A leucine on a helix of the target, a YCII-related domain-containing protein from Bacteroidota, lies amid the aromatic side chains of a bound nanobody. Around it, the site takes in more of the helix and neighbouring strands. Structures and outcomes alike are computed here, with no assay behind either.

Target sequence: MKKLLLVILLTGFAIASYAQDQREFSYTEGDTTYVMKRYVFMLLNKGETRSQDSTEAAKIQEQHLAHLNKLSEMGKLIVAGPFEEGGDHRGLLIFDVATVEEALKLEAEDPAVKTGRLSMEAFFWWGAKGTVIR

Starting nanobody: QVQLVESGGGLVQPGGSLRLSCAASRSLSSFWFVGWYRQAPGKERESVASHVIGEGIYYADSVKGRFTISRDNAKNTVYLQMNSLKPEDTAVYYCTTWDLRSLKFSWGQGTQVTVSS

The two are predicted to dock like this:
């Protein structure tokens, strides 16, 4: 009883830790195993502060792309791309991070977001791990 | 990896023209951003002209009306037409792209432009 209680307390911490990290699950169809993983999907939209002149806007755009590169090198950002139409939706990002809050904090440091040229919306999104965009 | 090779630099008199070329090893369609930067001795590298999908074309105030960026997708080549050149335009000119596949900037080795009598 006393030894079992100690083991239960230690495994209780481990079990709670594992439950908090459940971002993946697998399933099998035929001979193939697929791994589904929870990512954060983020829309980058036109922000409310777009009065920058062309020189300042171009500088912010350069800094925006440099920020996305930095997040990619950290292993946090795995997909980025612009919307072609040039409307209010400007681009999308896919983050490999545990929470929406983490993705928002990482992208909040983007000069395009800080200056108000872009705004953010983010959502949990389940996708197949290893999906290739061509 | 993306390779960029600039050409077309040289020595030219004030008021003259040059056309810079940047040949890319991959289709230009994969580049969200293409641009020309320059760096004069003792100065920081500065943006000269760029084209961003969805945002359009940018020119630095110092070159506006004199320089034109363009691209030829069939040749995978970006151009910078430079007219009415001034001594202040003397610099090494670099081609750069931001690639959607790698999510990073790639840079060429640069081509020297010298505007002098």
């Amino acid at each position: 009883m006393k030894k079992l209680l100690l083991v239960i307390l230690l495994t209780g911490f481990a079990i709670a830790s594992y439950a908090q990290d459940q971002r993946e699950f697998s399933y099998t169809e035929g001979d193939t195993t697929y791994v589904m993983k929870r990512y954060v999907f983020m829309l980058l939209n036109k922000g409310e502060t777009r009065s920058q002149d062309s020189t300042e806007a171009a500088k912010i755009q350069e800094q925006h792309l440099a920020h996305l590169n930095k997040l990619s090198e950290m292993g946090k950002l795995i997909v980025a791309g612009p919307f072609e139409e040039g409307g209010d939706h400007r681009g999308l990002l896919i983050f490999d991070v545990a929470t929406v809050e983490e993705a928002l904090k990482l992208e909040a440091e983007d000069p395009a977001v800080k200056t108000g040229r872009l705004s953010m919306e983010a959502f949990f999104w389940w996708g197949a791990k290893g999906t290739v965009i061509r | 990896q993306v390779q960029l090779v600039e050409s077309g630099g040289g020595l030219v008199q004030p008021g003259g023209s040059l056309r810079l070329s940047c040949a890319a090893s991959r289709s230009l369609s994969s580049f969200w951003f293409v641009g020309w930067y320059r760096q004069a001795p003792g100065k920081e590298r500065e943006s000269v002209a760029s084209h961003v999908i969805g945002e359009g074309i940018y020119y630095a105030d110092s070159v506006k009306g004199r320089f034109t960026i363009s691209r030829d997708n069939a040749k995978n080549t970006v151009y910078l037409q430079m007219n009415s050149l001034k001594p202040e335009d003397t610099a090494v000119y670099y081609c750069t792209t931001w690639d959607l596949r790698s999510l990073k900037f790639s840079w060429g080795q640069g081509t020297q432009v010298t505007v002098s009598s």

Numbering runs sequentially along each chain, not by an antibody scheme. The leucine is the target's Leu65, touched by the binder's Trp32, Phe33, Trp98 and Phe105. Each candidate is compared with the working design, the best one so far.

## Candidate 1: Y58D

The binder's Tyr58, in CDR2, rests against the target's Ser54, Thr55 and Ala58. The Y58D variant is predicted to be a weaker binder than the working design.

Asp58 finds no lasting contact, probably because it is too short to cover that stretch of helix. The binder's Arg45 gains a salt bridge to the target's Glu62, while the binder's Glu55 loses one to the target's Arg50.

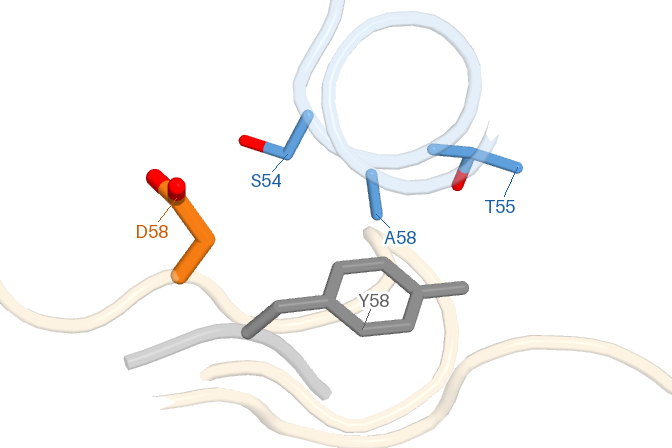
Y58D, with the old side chain in gray, the new one in orange, and the target's Ser54, Thr55 and Ala58 in blue. Dashes in these pictures mark polar contacts in a single prediction; some don't hold up in repeat predictions, and the text doesn't count them.

## Candidate 2: L103E

In CDR3, Leu103 touches the target's Ser72, Leu77 and Ala80, and its backbone hydrogen-bonds to Asn69. Checked in silico, L103E looks like a major downgrade.

The model cannot place this variant with confidence. A likely reason is the cost of stripping water from a carboxylate to set it against a largely nonpolar patch.

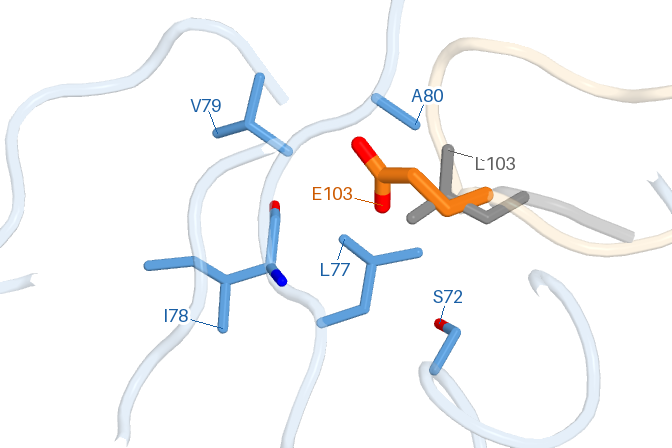
L103E beside the target's Ser72, Leu77, Ile78, Val79 and Ala80.

## Candidate 3: F105L

Phe105, also in CDR3, lies on the target's Leu65 and Ala66. Should the binder carry F105L, its affinity is expected to fall.

Leu105 keeps Ala66 and gains a backbone hydrogen bond to Asn69, but lets go of Leu65. Among other changes, the binder's Tyr37 and Trp98 lose their hydrogen bonds to the target. The flat ring seems to cover this helix better than a branched chain.

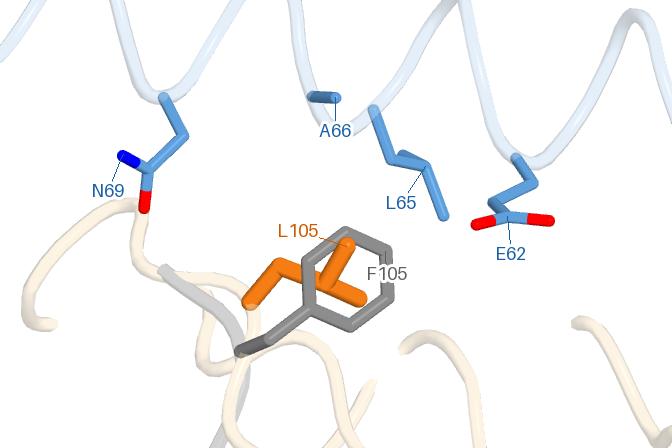
F105L with the target's Glu62, Leu65, Ala66 and Asn69.

## Candidate 4: Y58S

Y58S puts a small, neutral side chain where the binder's tyrosine meets the target's Ser54, Thr55 and Ala58. By the model's reckoning, this variant binds more weakly than the working design.

Ser58 makes no steady contact, and a new salt bridge from the binder's Lys104 to the target's Glu73 does not compensate. Since serine and aspartate both do worse, the missing ring is a likelier explanation than charge.

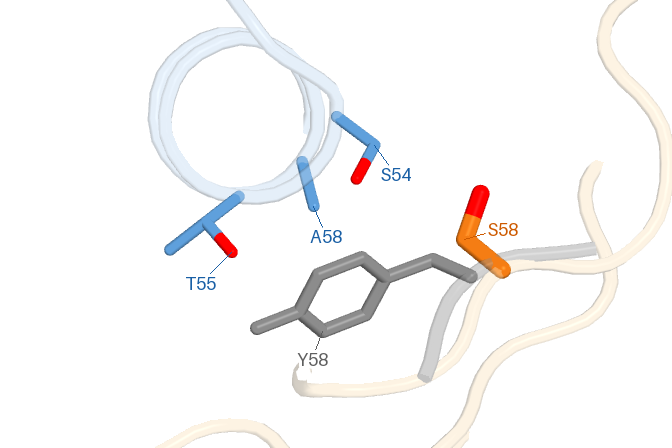
Y58S near the target's Ser54, Thr55 and Ala58.

## Candidate 5: W98S

Trp98 of CDR3 leans on the target's Leu65 and Leu68 and hydrogen-bonds to the backbone of Leu65. The predicted affinity of W98S sinks far below that of the working design.

No reliable bound arrangement emerges. Serine has neither the indole's broad surface nor its reach, so it presumably leaves a gap over the leucines.

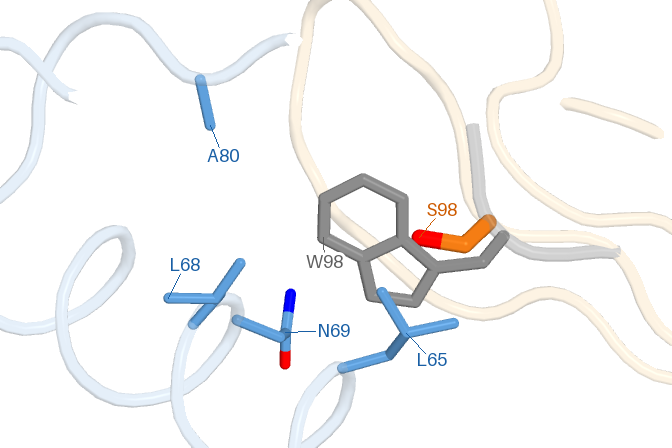
W98S with the target's Leu65, Leu68, Asn69 and Ala80.

## Candidate 6: L103V

L103V shortens the binder side chain that touches the target's Ser72, Leu77 and Ala80. Its computed effect on binding is about neutral, so the working design keeps leucine.

The pose shifts. Val103 touches Ser72, Leu77 and Val79, and its backbone hydrogen bond goes to Ser72. The binder's Phe33, Ser47 and Ser50 pick up the target's Glu62, while CDR2 gives up some polar contacts. Set beside glutamate, valine suggests that nonpolar character matters more here than exact size.

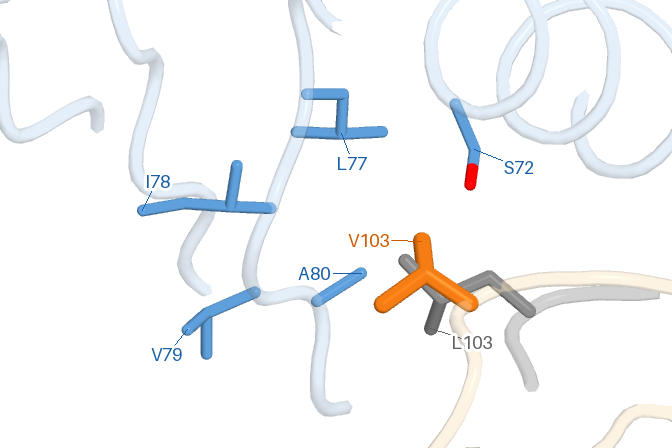
L103V beside the target's Ser72, Leu77, Ile78, Val79 and Ala80.

## Candidate 7: V52I

Val52, in CDR2, sits against the target's Gln61. The V52I variant is predicted to be a weaker binder than the working design, though with some doubt.

Ile52 still touches Gln61, but the binder's Trp32 loses the target's Gly81, and the binder's Glu55 loses its salt bridge to the target's Arg50. The added bulk may nudge the neighbouring loops.

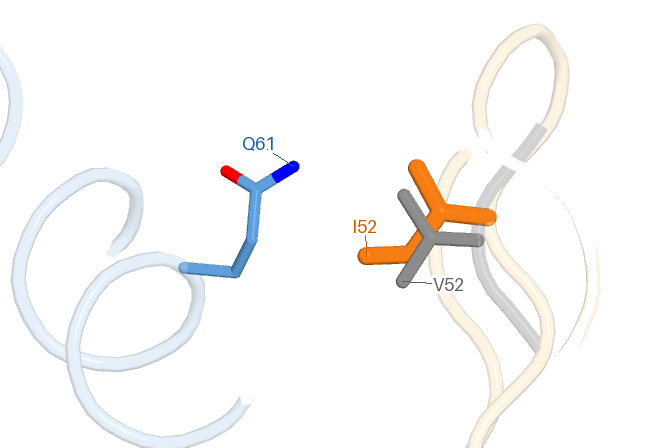
V52I next to the target's Gln61.

## Candidate 8: E55L

Glu55, in CDR2, forms salt bridges with the target's Arg50 and Arg90. Checked in silico, E55L looks like an upgrade, and it enters the working design.

The pose shifts, and Leu55 settles on the target's Ala57, Ala58 and Gln61. The binder's Phe33 now touches the target's Glu62, to which Ser47 and Ser50 of the binder hydrogen-bond. Some contacts go, including the hydrogen bond from the binder's Gly54 backbone to Arg90. Exposed salt bridges compete with water, so burying leucine against alanines plausibly pays better.

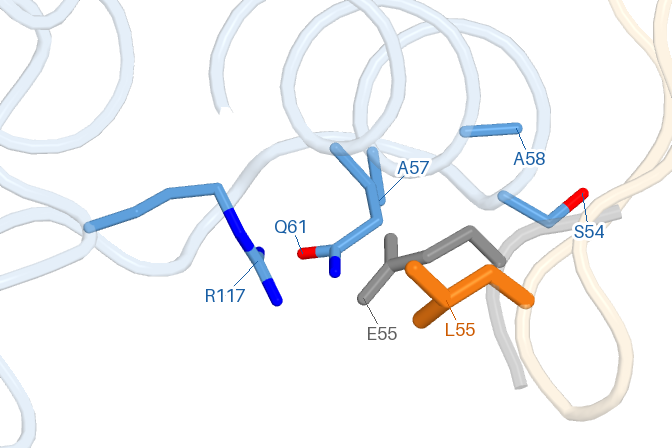
E55L, with the old binder laid onto the new pose, near the target's Ser54, Ala57, Ala58, Gln61 and Arg117.

## Candidate 9: F33N

In the working design, Phe33 of CDR1 touches the target's Glu62 and Leu65. Should the binder carry F33N, its affinity is expected to drop sharply.

The model finds no convincing way to seat this variant. A small polar amide is probably a poor substitute for a ring in the cluster around Leu65.

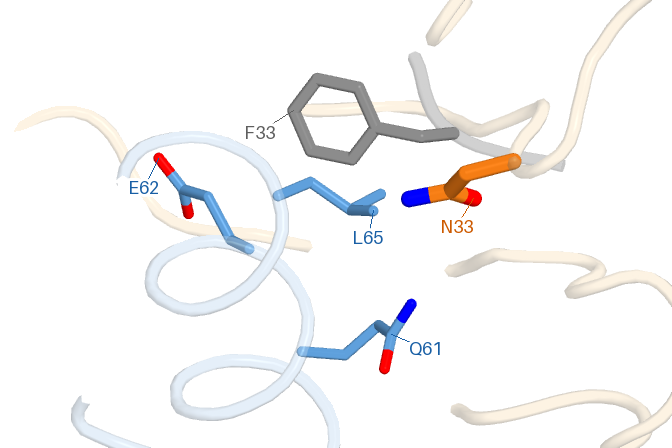
F33N with the target's Gln61, Glu62 and Leu65.

## Candidate 10: G56R

Gly56, in CDR2, only grazes the target's Ser54 and Ala58. By the model's reckoning, G56R binds far more weakly than the working design.

The complex becomes too uncertain to read contacts from. Arginine may crowd the helix, or the loop may need a backbone shape that glycine adopts more easily.

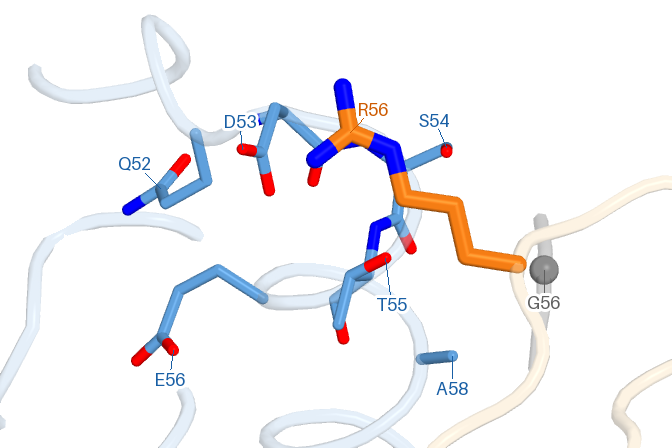
The G56R variant laid onto the earlier design's pose, near the target's Asp53, Ser54, Thr55, Glu56 and Ala58.

## Candidate 11: L100F

Leu100 of CDR3 touches the target's Pro82. The predicted affinity of L100F rises above that of the working design, and the mutation is carried forward alongside E55L.

Phe100 has the same partner, so the contacts alone do not explain the gain. Aromatic rings often stack well on proline, which may be the reason.

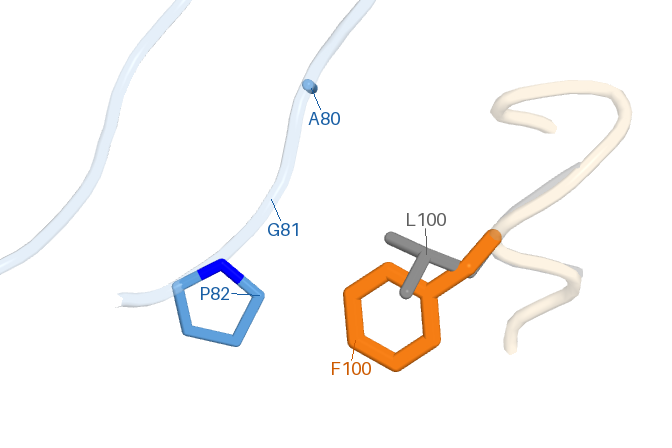
L100F beside the target's Ala80, Gly81 and Pro82.

## Candidate 12: W98V

The binder's Trp98 now lies across the target's Leu65, Leu68 and Asn69. The computed effect of W98V on binding is strongly unfavorable.

As with serine, no trustworthy placement results. Valine is nonpolar, so the position appears to need tryptophan's size or shape as well as its hydrophobicity.

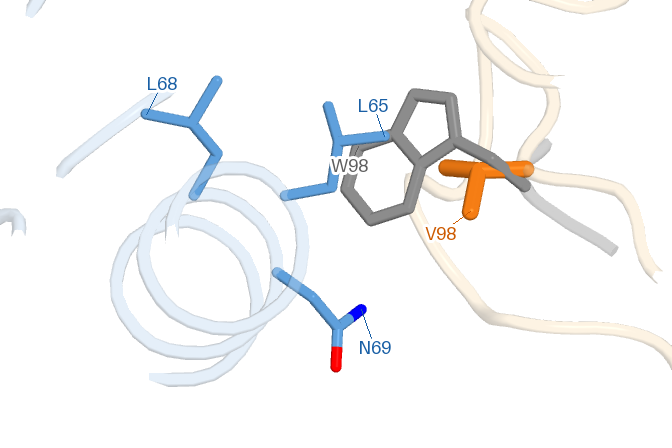
W98V with the target's Leu65, Leu68 and Asn69.

## Candidate 13: V52L

The binder's Val52 still rests on the target's Gln61. The V52L variant is predicted to bind more weakly than the working design.

Leu52 keeps that contact, and no change of partners accounts for the loss. Together with isoleucine, it suggests little room for anything larger than valine.

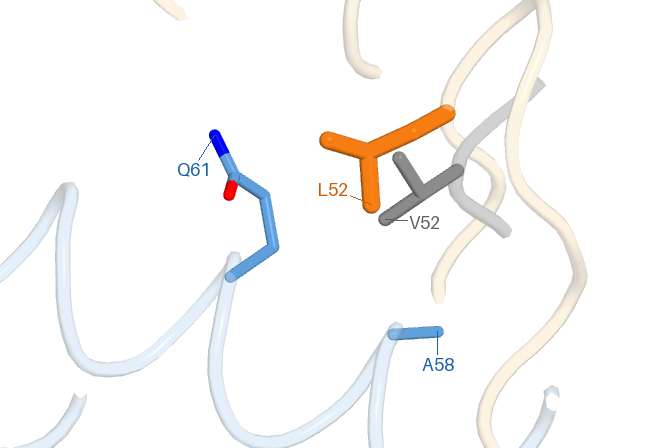
V52L near the target's Ala58 and Gln61.

## Candidate 14: F105Y

The binder's Phe105 covers the target's Leu65 and Ala66, and its backbone now hydrogen-bonds to Asn69. Checked in silico, F105Y looks like a steep downgrade.

Tyr105 keeps the nonpolar contacts and hydrogen-bonds to the backbone of Glu62 and Ala66 instead of to Asn69. Meanwhile, the binder's Tyr37 no longer rests on Glu62, and its Lys104 leaves the target's Asn69 and Glu73. Accommodating the hydroxyl seems to disturb the neighbours, a reminder that new hydrogen bonds need not help.

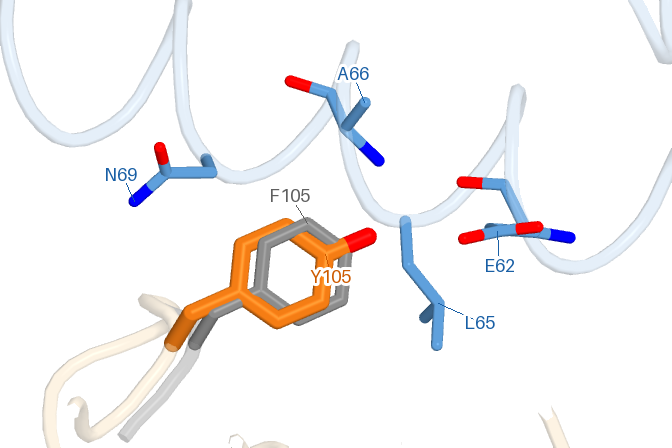
F105Y with the target's Glu62, Leu65, Ala66 and Asn69.

## Candidate 15: L55E

The binder's Leu55 lies on the target's Ala57, Ala58 and Gln61, and L55E restores the original residue with Phe100 now present. Should the binder carry L55E, its affinity is expected to fall a long way.

Glu55 forms salt bridges with the target's Arg90 and Arg117 but abandons the helix patch. CDR3 contacts also rearrange, with Lys104 losing the target's Asn69 and Glu73. Both directions of this swap suggest that nonpolar contact is worth more here than charge pairing.

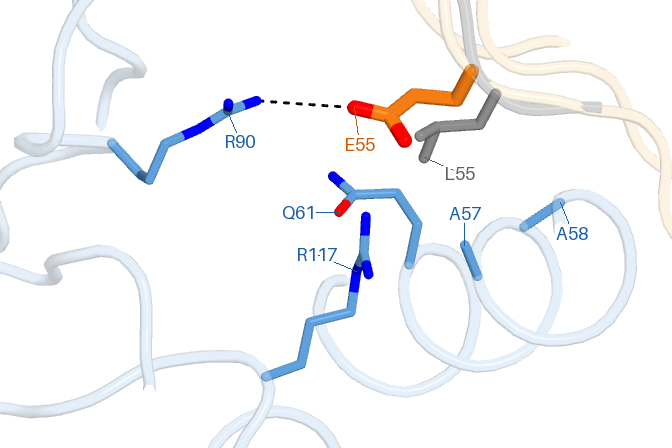
L55E with the target's Ala57, Ala58, Gln61, Arg90 and Arg117.

## Candidate 16: K104Y

Lys104 of CDR3 runs along the target's Asn69 and Glu73. The K104Y variant, by the model's reckoning, is a weaker binder than the working design.

Tyr104 keeps both partners and adds Ser72, so lost contact is not the explanation. A flexible, positive side chain may simply suit the neighbourhood of Glu73 better.

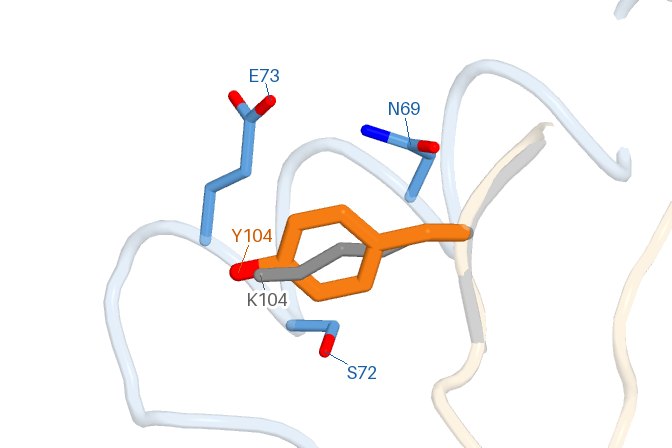
K104Y beside the target's Asn69, Ser72 and Glu73.

## The final design

The best design overall carries E55L+L100F. It is predicted to bind far better than the starting nanobody, with moderate confidence in the modelled interface.

Final sequence: QVQLVESGGGLVQPGGSLRLSCAASRSLSSFWFVGWYRQAPGKERESVASHVIGLGIYYADSVKGRFTISRDNAKNTVYLQMNSLKPEDTAVYYCTTWDFRSLKFSWGQGTQVTVSS

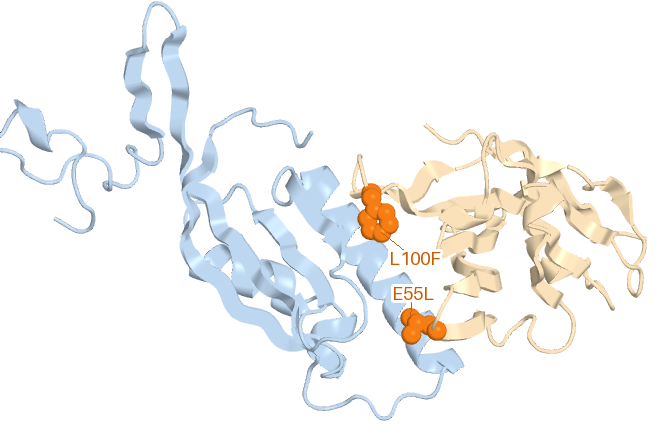
The final complex, with the target in pale blue, the binder in pale orange and the side chains that differ from the start as orange spheres.

## What this target wants

The predictions favor an aromatic cluster around the target's Leu65, with Phe33, Trp98 and Phe105 kept as they are. Trp32 joins them, and the binder's Tyr37, Ser47 and Ser50 hydrogen-bond to the target's Glu62, though none of these is varied.

In CDR2, they favor leucine at 55 against the target's alanines, a compact valine at 52, glycine at 56 and tyrosine at 58. In CDR3, they favor phenylalanine at 100 against the target's Pro82, leucine or valine at 103 by the target's Leu77, and lysine at 104 near its Glu73.

They disfavor smaller side chains at binder positions 33, 58, 98 and 105, extra bulk at 52 or 56, tyrosine at 104 or 105, and glutamate at 55 or 103, even where it offers salt bridges.